A histidine on a loop near the N-terminus, flanked by aromatic residues and a proline, marked the site where a nanobody was modelled against dTDP-4-keto-6-deoxy-D-glucose epimerase from the Microgenomates group.

Target sequence: MTMIMTQFYHPIPDLEIKNGIYKTKIDGLYFVSSQLHEDSRGFFAELCKIPSLNEILDKPFIIKQINHAHSQTYVVRGMHAESWRKLVAIVKGTAFCALVDIRPDSLTFKQVEIFNLGPQALYGCLFVPIGVANSIAVEKDEVEYLYFVDALYKDRNPKGDQAISLFDPDLQIPWPIEKEKMIISERDQKSVQLRDLYPEKF

Starting nanobody: QVQLVESGGGLVQPRGSLRLSCAASGFISSIFLISWYRQAPGKEREMVSTIYYFIGITNYSDSVKGRFTISRDNAKNTVYLHMNSLKPEDTAVYYCNAFVGRSQPWGQGTQVTVSS

Modelled complex:
């Protein structure tokens, strides 16, 4: 039996493109480091300088909508590839975030990248291109999750949305929460396996 | 800014143990990750182990998993690499690195030599 070895993402210096923006193993998925400034009252953080991000993108990211999700302990959301690009931040708590490239023609198809994001973990944002499914899992405490998107909810095509099973046997995401404890929406329980979606790629 | 100083390197026999130290100073509250890297003669620098500075989650390369342990002493602002079951192929200069957002300072390195 081959053991699957999981490593959490960290921004190795050689991965830096410029200005605190880092490559991942998934093409077009970027980690954007945040600058944190502390004093006796708490902290102030520059989450992402949008002009710096736009220097590396083929098409400028123009924010059209800002969403906020609160997730209690044991909530797992995903894996969602939606028909908009996203800039994602965990602004309170720590989230286990698994992302998978589900673009069938991508050179990085089926690659998985796993982050521990938050102000006390790896603090920064993820730029998520269309066709990369994202997720969060809340092992402890609670999480405040912001995401900035480049379309209004009404203007996206919901038929372009894909949800991939959290338990896909080809992906084998090492969730930090026992399956029996997970709080998962009905939608996310009924998601498909990647192999069923693109059988020609297996 | 953040400065890192490694110590604890030396000569050790095979199957021996060593503990490396990475002492951090300066703006400690800005450290998110501490990592150990190593570079053997004629080889590229490689990641050995990483710790999430505040929450203590750890990563290890395949070549050291089960033999090395990374840990943090909060009172001393020091990260340790506990190296057990040492092999001649562990011979390298070991470097400490910190991820502090926009920069990644390095320490000066400490030599570990495992006799054959």
């Amino acid at each position: 039996m081959t053991m699957i070895m999981t490593q959490f993402y960290h921004p190795i210096p050689d991965l830096e493109i410029k200005n605190g923006i880092y490559k991942t193993k998934i093409d077009g998925l970027y980690f954007v480091s945040s600058q944190l400034h502390e004093d006796s009252r708490g902290f102030f953080a520059e989450l992402c300088k949008i002009p710096s991000l736009n220097e590396i993108l083929d098409k400028p990211f123009i924010i059209k909508q800002i969403n906020h999700a609160h997730s209690q302990t044991y909530v797992v959301r995903g894996m969602h590839a939606e028909s908009w690009r996203k800039l994602v931040a965990i602004v309170k708590g720590t989230a286990f975030c698994a992302l998978v490239d589900i673009r069938p023609d991508s050179l990085t198809f089926k690659q998985v990248e796993i982050f521990n994001l938050g102000p006390q973990a790896l603090y920064g944002c993820l730029f998520v291109p269309i066709g990369v499914a994202n997720s969060i899992a809340v092992e402890k405490d609670e999480v405040e999750y912001l995401y900035f998107v480049d379309a209004l909810y009404k203007d996206r095509n919901p038929k372009g949305d894909q949800a991939i099973s959290l338990f896909d046997p080809d992906l084998q995401i090492p969730w930090p929460i026992e399956k029996e404890k997970m709080i998962i929406s009905e939608r996310d329980q009924k998601s498909v396996q990647l192999r069923d979606l693109y059988p020609e790629k297996f | 800014q953040v400065q890192l100083v490694e110590s604890g390197g030396g000569l050790v026999q095979p199957r021996g143990s060593l503990r490396l130290s990475c002492a951090a100073s300066g703006f400690i509250s800005s450290i998110f990750l501490i990592s150990w890297y190593r570079q053997a003669p004629g080889k590229e620098r490689e990641m050995v182990s990483t710790i999430y500075y505040f929450i203590g989650i750890t990563n290890y390369s395949d070549s050291v998993k089960g033999r090395f342990t990374i840990s943090r002493d909060n009172a001393k602002n020091t990260v340790y690499l506990h190296m057990n079951s040492l092999k001649p192929e562990d011979t390298a200069v070991y470097y400490c690195n910190a991820f502090v957002g926009r920069s990644q300072p390095w320490g000066q390195g400490t030599q570990v030599t495992v006799s054959s």

All structures and binding outcomes here were computed rather than measured. Numbering runs sequentially along each chain, and residues belong to the nanobody unless assigned to the target. Each variant was built on and compared with the current lead, initially the starting nanobody.

The first mutation, I55→T, replaced a CDR2 isoleucine that rested on target A121. Predicted affinity fell sharply, and no reliable binding mode emerged. Lost hydrophobic contact may have mattered in this background.

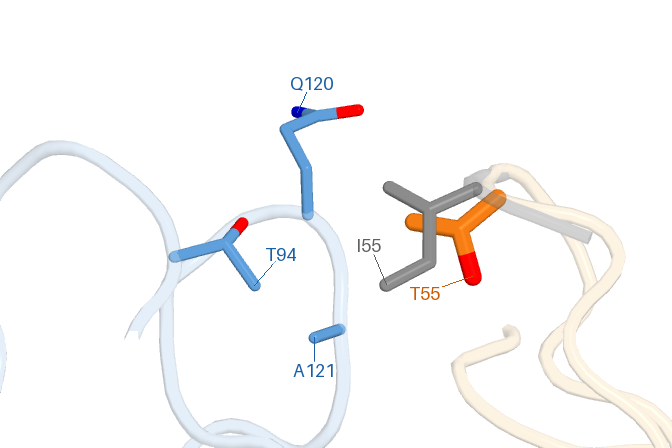
I55→T near target T94, Q120 and A121, with the old side chain gray, the new one orange and target residues blue. Throughout, dashed lines are the polar contacts of just the one model drawn; the description keeps to bonds found in a majority of the models.

L33→Y + I55→V + R102→Y altered all three CDRs. L33 had lain against target H10, P11 and L122, I55 against target A121, and R102 against target Q35, near the like charge of target K49. The modelled complex seemed far more loosely bound. Its geometry was too uncertain to implicate any one mutation.

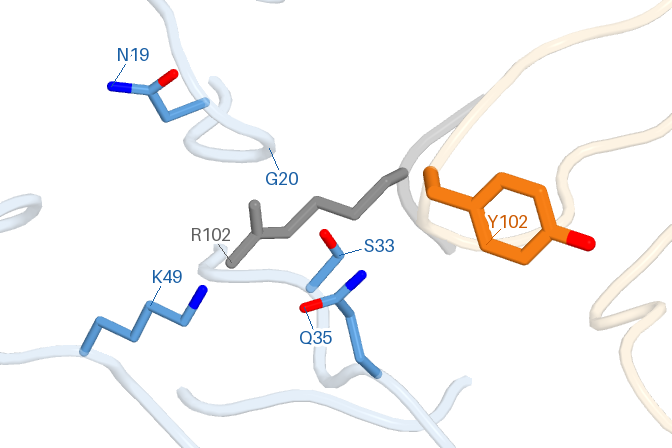
R102→Y, overlaid on the earlier pose, near target Q35 and K49.

L33→M + Y52→F changed the same leucine and a CDR2 tyrosine that touched target N116, A121 and L122. Predicted binding was greatly reduced. No dependable pose showed whether the flexible methionine or the missing hydroxyl was responsible.

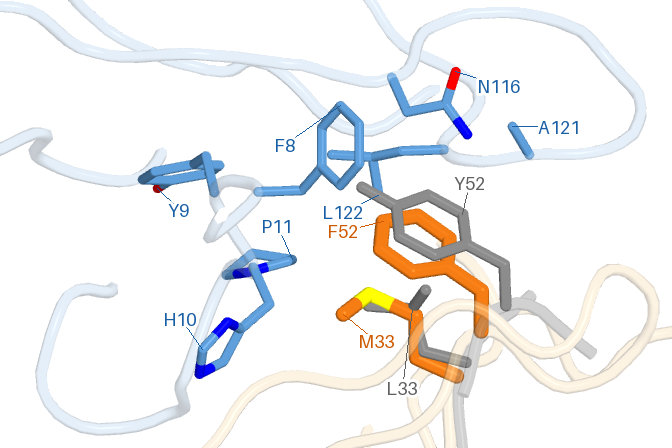
L33→M + Y52→F among target H10, P11, N116 and L122.

I57→S + N59→F replaced an isoleucine touching target F8 and N116, and an asparagine that met target Q7 and hydrogen-bonded to the backbone of target F8. Computed affinity dropped steeply, and the nanobody could not be placed reliably. Serine offers little packing surface and phenylalanine cannot replace an amide's hydrogen bond, so either could have contributed.

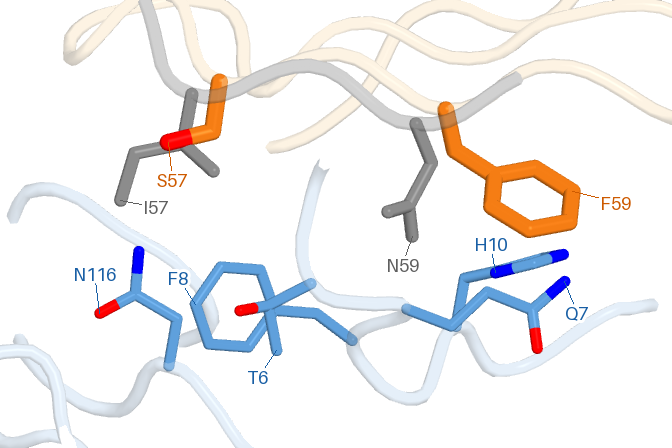
I57→S + N59→F beside target Q7, F8 and N116.

In CDR3, Q104→M exchanged a glutamine that touched target P13 and hydrogen-bonded to target Y22 and the backbone of target P11. The predicted complex seemed looser. Methionine lay along target P11, I12, P13 and Y22, but this packing apparently did not repay the lost hydrogen bonds.

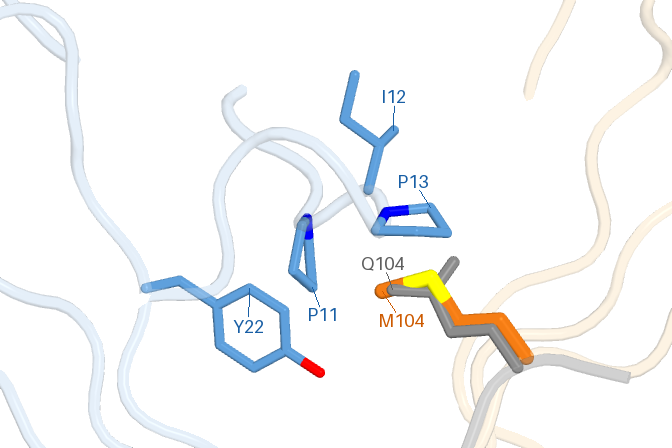
Q104→M beside target P11, I12, P13 and Y22.

T50→E changed a CDR2 threonine that grazed target H10. Predicted binding was much reduced, with no trustworthy pose. A longer, charged side chain may have been hard to accommodate beside the histidine.

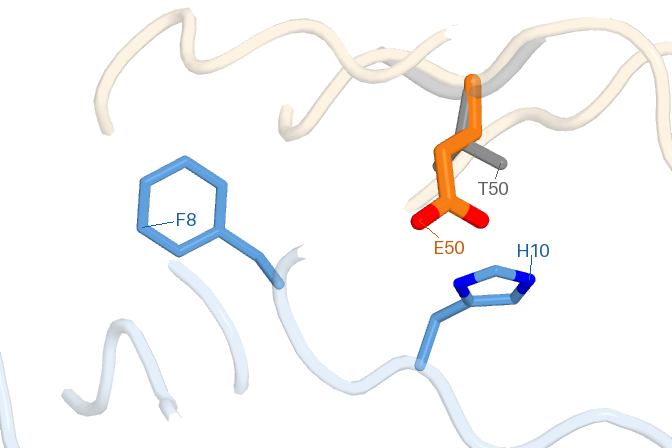
T50→E, overlaid on the earlier pose, near target F8 and H10.

I57→L shifted the branch point of the side chain lying on target F8 and N116. Predicted affinity was essentially retained, and the current lead stayed. Leucine kept the same partners, as suits a similar hydrophobe, while Y37 gained a hydrogen bond to target H10 without evident benefit.

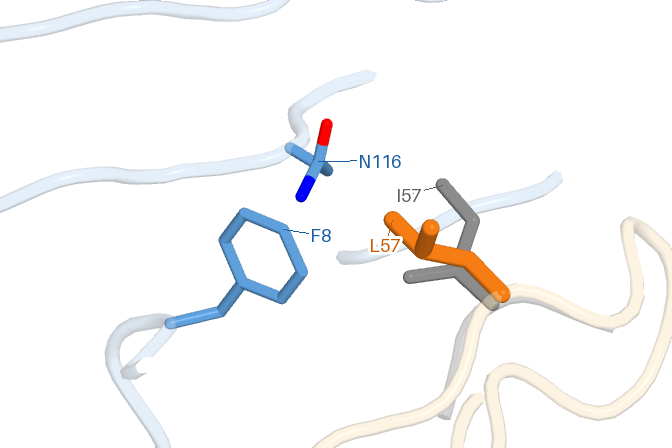
I57→L beside target F8 and N116.

F32→Q + I55→T + Q104→F replaced a CDR1 ring touching target L36 and Y123, the isoleucine on target A121, and the glutamine bonded to target P11 and Y22. The modelled complex seemed more tightly bound, and this variant became the current lead. Q32 hydrogen-bonded to the backbone of target Y123, T55 bonded to target N116, and F104 covered target P11, I12, P13 and Y22. A flat ring may suit these prolines and tyrosine better than methionine did, although no mutation could be credited separately. T55, damaging alone, was tolerated in this company.

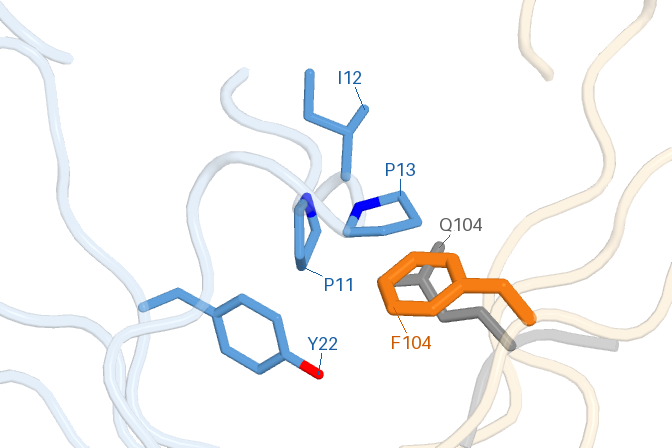
Q104→F beside target P11, I12, P13 and Y22.

I28→T changed a CDR1 residue with no persistent target contact. Predicted binding was practically unaltered, and the mutation was not kept. Threonine also stayed clear of the target, and Q32 lost its packing against target Y123 at no apparent cost.

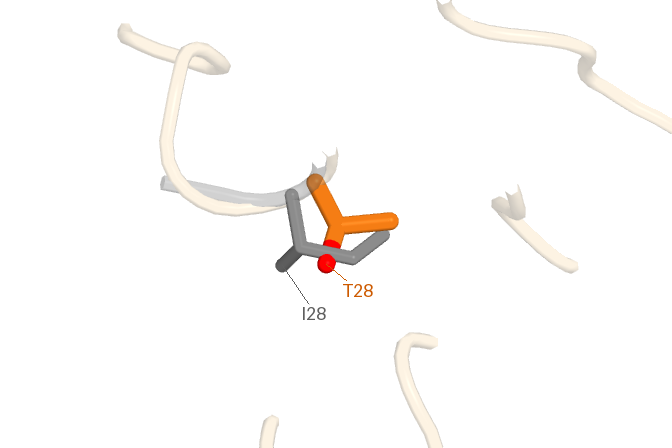
I28→T, with no target residue near enough to draw.

In F54→L + G101→H + F104→I, the original F54 had brushed target Q120, the G101 backbone had bonded to target S33, and F104 had covered the target's proline-rich patch. Computed affinity was greatly diminished. L54 met target Q120, and H101 kept the backbone bond while reaching target L36, but I104 held only target P13. Q32 packing and the T55 hydrogen bond also lapsed. Uncovering the patch was one plausible cause.

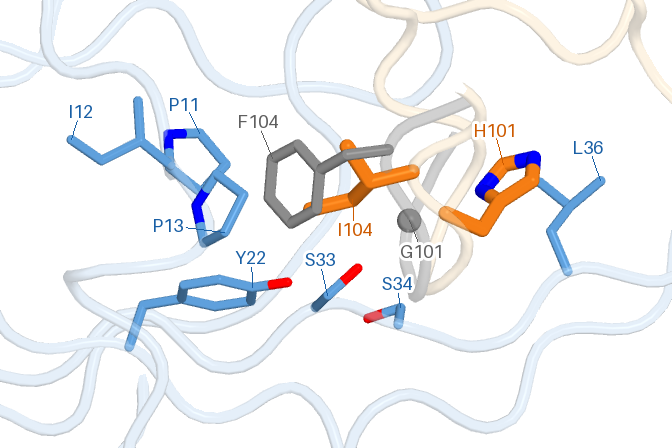
G101→H + F104→I near target P13, Y22, S33 and L36.

L33→V + I57→Y shortened the residue on target H10 and P11 and enlarged the one on target F8 and N116. The predicted complex seemed tighter, making this the current lead. V33 touched only target H10, while Y57 kept its predecessor's partners and hydrogen-bonded to target E139. A ring carrying a hydroxyl out to a carboxylate probably helped, though valine's share was not separated.

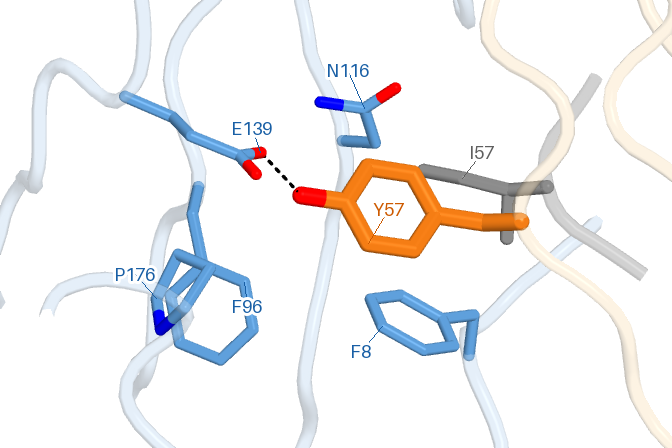
I57→Y among target F8, F96, N116 and E139.

T58→D altered a CDR2 residue that skimmed target T2 and F8. Predicted binding was enhanced, and the mutation joined the current lead. Aspartate itself only grazed target F8, while Y57 gained contact with target F96 and T55 left target A121. Any benefit may have been indirect, since aspartate's own contacts did not explain it.

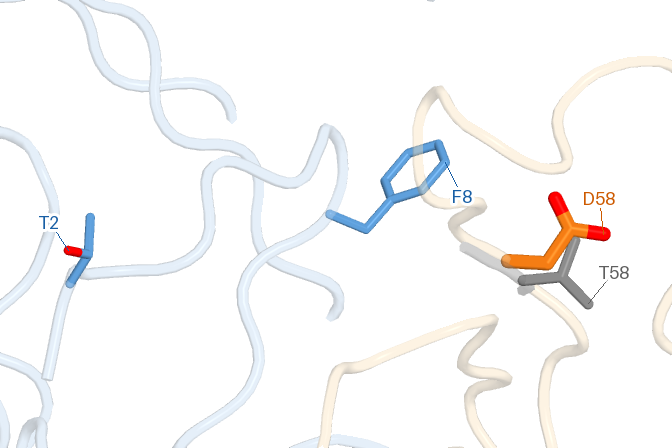
T58→D near target T2 and F8.

F54→L + Y57→Q + D58→E changed the light contacts with target Q120 and F8, along with the tyrosine spanning target F8, F96, N116 and E139. Expected affinity diminished. Q57 hydrogen-bonded to target N116 but missed target F96 and E139, a likely cost. L54 rested on target Q120, E58 remained marginal, and T55 packing shifted from target N116 to A121.

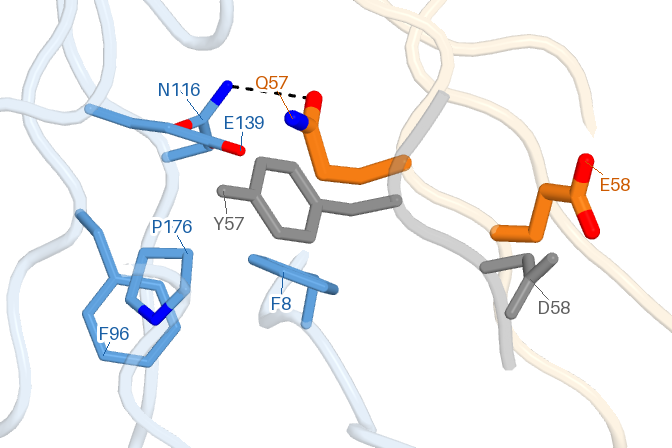
Y57→Q + D58→E near target F8, F96, N116 and E139.

I28→T was tried in this newer background, where the isoleucine still lacked a steady partner. The modelled complex seemed about as tightly bound, and the current lead stood. Threonine found no partner either, consistent with a position outside the interface.

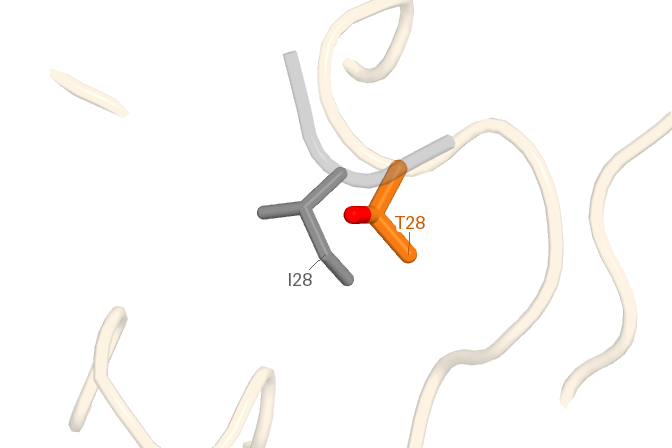
I28→T, with no target residue within drawing range.

T50→S removed a methyl group from a residue that by now pressed against target H10. Predicted binding was enhanced, and the variant became the current lead. Serine kept that contact and hydrogen-bonded to the histidine, while Y52 gained a bond to the backbone of target N116. The smaller side chain probably let its hydroxyl turn toward the imidazole ring.

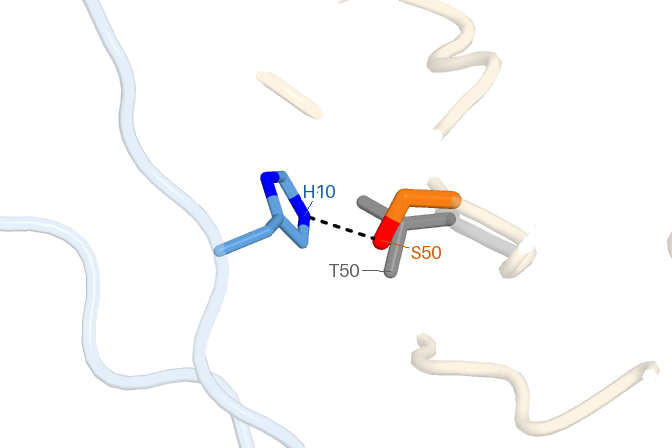
T50→S beside target H10.

S35→T + Y52→W + D58→F replaced a serine grazing target H10, a tyrosine bonded to the backbone at target Y9 and N116, and an aspartate grazing target F8. Computed affinity declined. T35 leaned on target H10 and F58 stayed peripheral. W52 touched target F8, Y9, H10 and A121 without the backbone bonds, and T55 lost hold of target N116. Disruption of this polar network was a plausible cause.

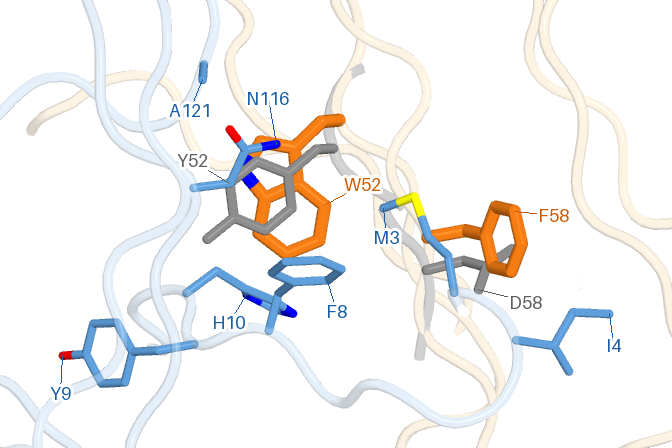
Y52→W + D58→F near target F8, Y9, H10 and N116.

S29→K + Y57→I + R102→K changed a serine just reaching target E38, the tyrosine bonded to target E139, and an arginine that touched target G20 and bonded to target Q35. The predicted complex seemed more loosely bound. K29 formed a salt bridge with target E38, and backbone bonds appeared elsewhere. However, I57 missed target F96 and E139, K102 lacked arginine's hydrogen bond, and Y52 lost its bond to target N116. These losses apparently outweighed the gains.

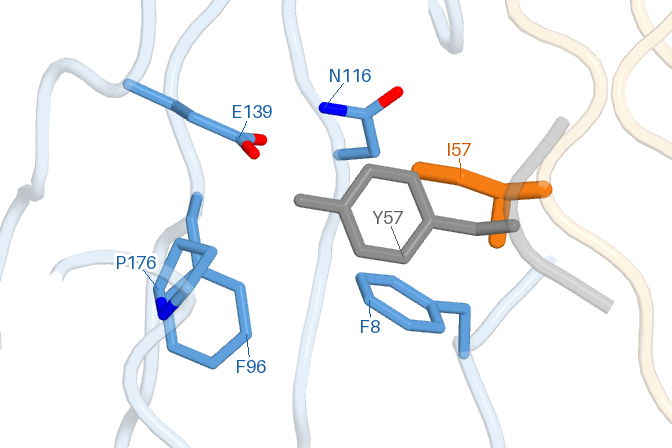
Y57→I among target F8, F96, N116 and E139.

The best design overall carried F32→Q + L33→V + T50→S + I55→T + I57→Y + T58→D + Q104→F. Its interface was modelled with confidence, and its predicted binding was far stronger than that of the starting nanobody.

Final sequence: QVQLVESGGGLVQPRGSLRLSCAASGFISSIQVISWYRQAPGKEREMVSSIYYFTGYDNYSDSVKGRFTISRDNAKNTVYLHMNSLKPEDTAVYYCNAFVGRSFPWGQGTQVTVSS

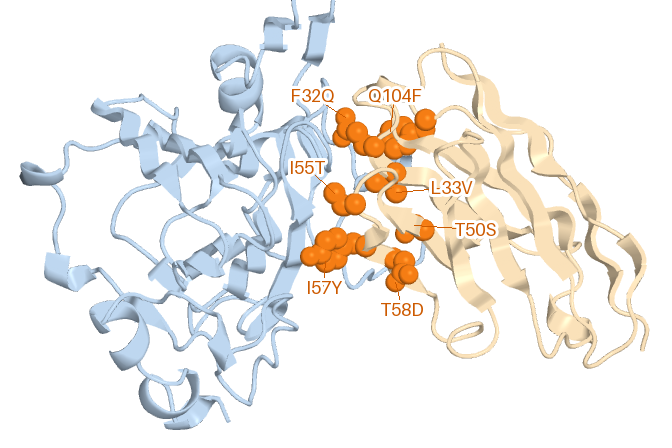
The final complex, with the target pale blue, the nanobody pale orange and mutated side chains as orange spheres.

The predictions favored a CDR2 that combined aromatic packing with hydrogen bonding. Tyrosines at 52 and 57 lay against target F8 and N116, the first bonding to the target backbone and the second to target E139. A small hydroxyl residue at 50 suited target H10, N59 bonded to the backbone of target Q7 and F8, and T55 engaged target N116. Aspartate at 58 helped for unclear reasons. Of the retained mutations, only those at 50 and 58 improved predicted binding when made singly.

In CDR3, the favored design placed aromatic rings at 99 and 104 around target P11, with the G101 backbone bonded to target S33 and R102 to target Q35. Elsewhere, Q32 bonded to the backbone of target Y123, and the hydrophobic V33 and M47 adjoined target H10.

The predictions disfavored glutamate at 50, methionine at 104, and threonine at 55 alone in the starting background. They also went against every combination that removed Y52, Y57, N59 or F104, even when it brought fresh packing or a salt bridge.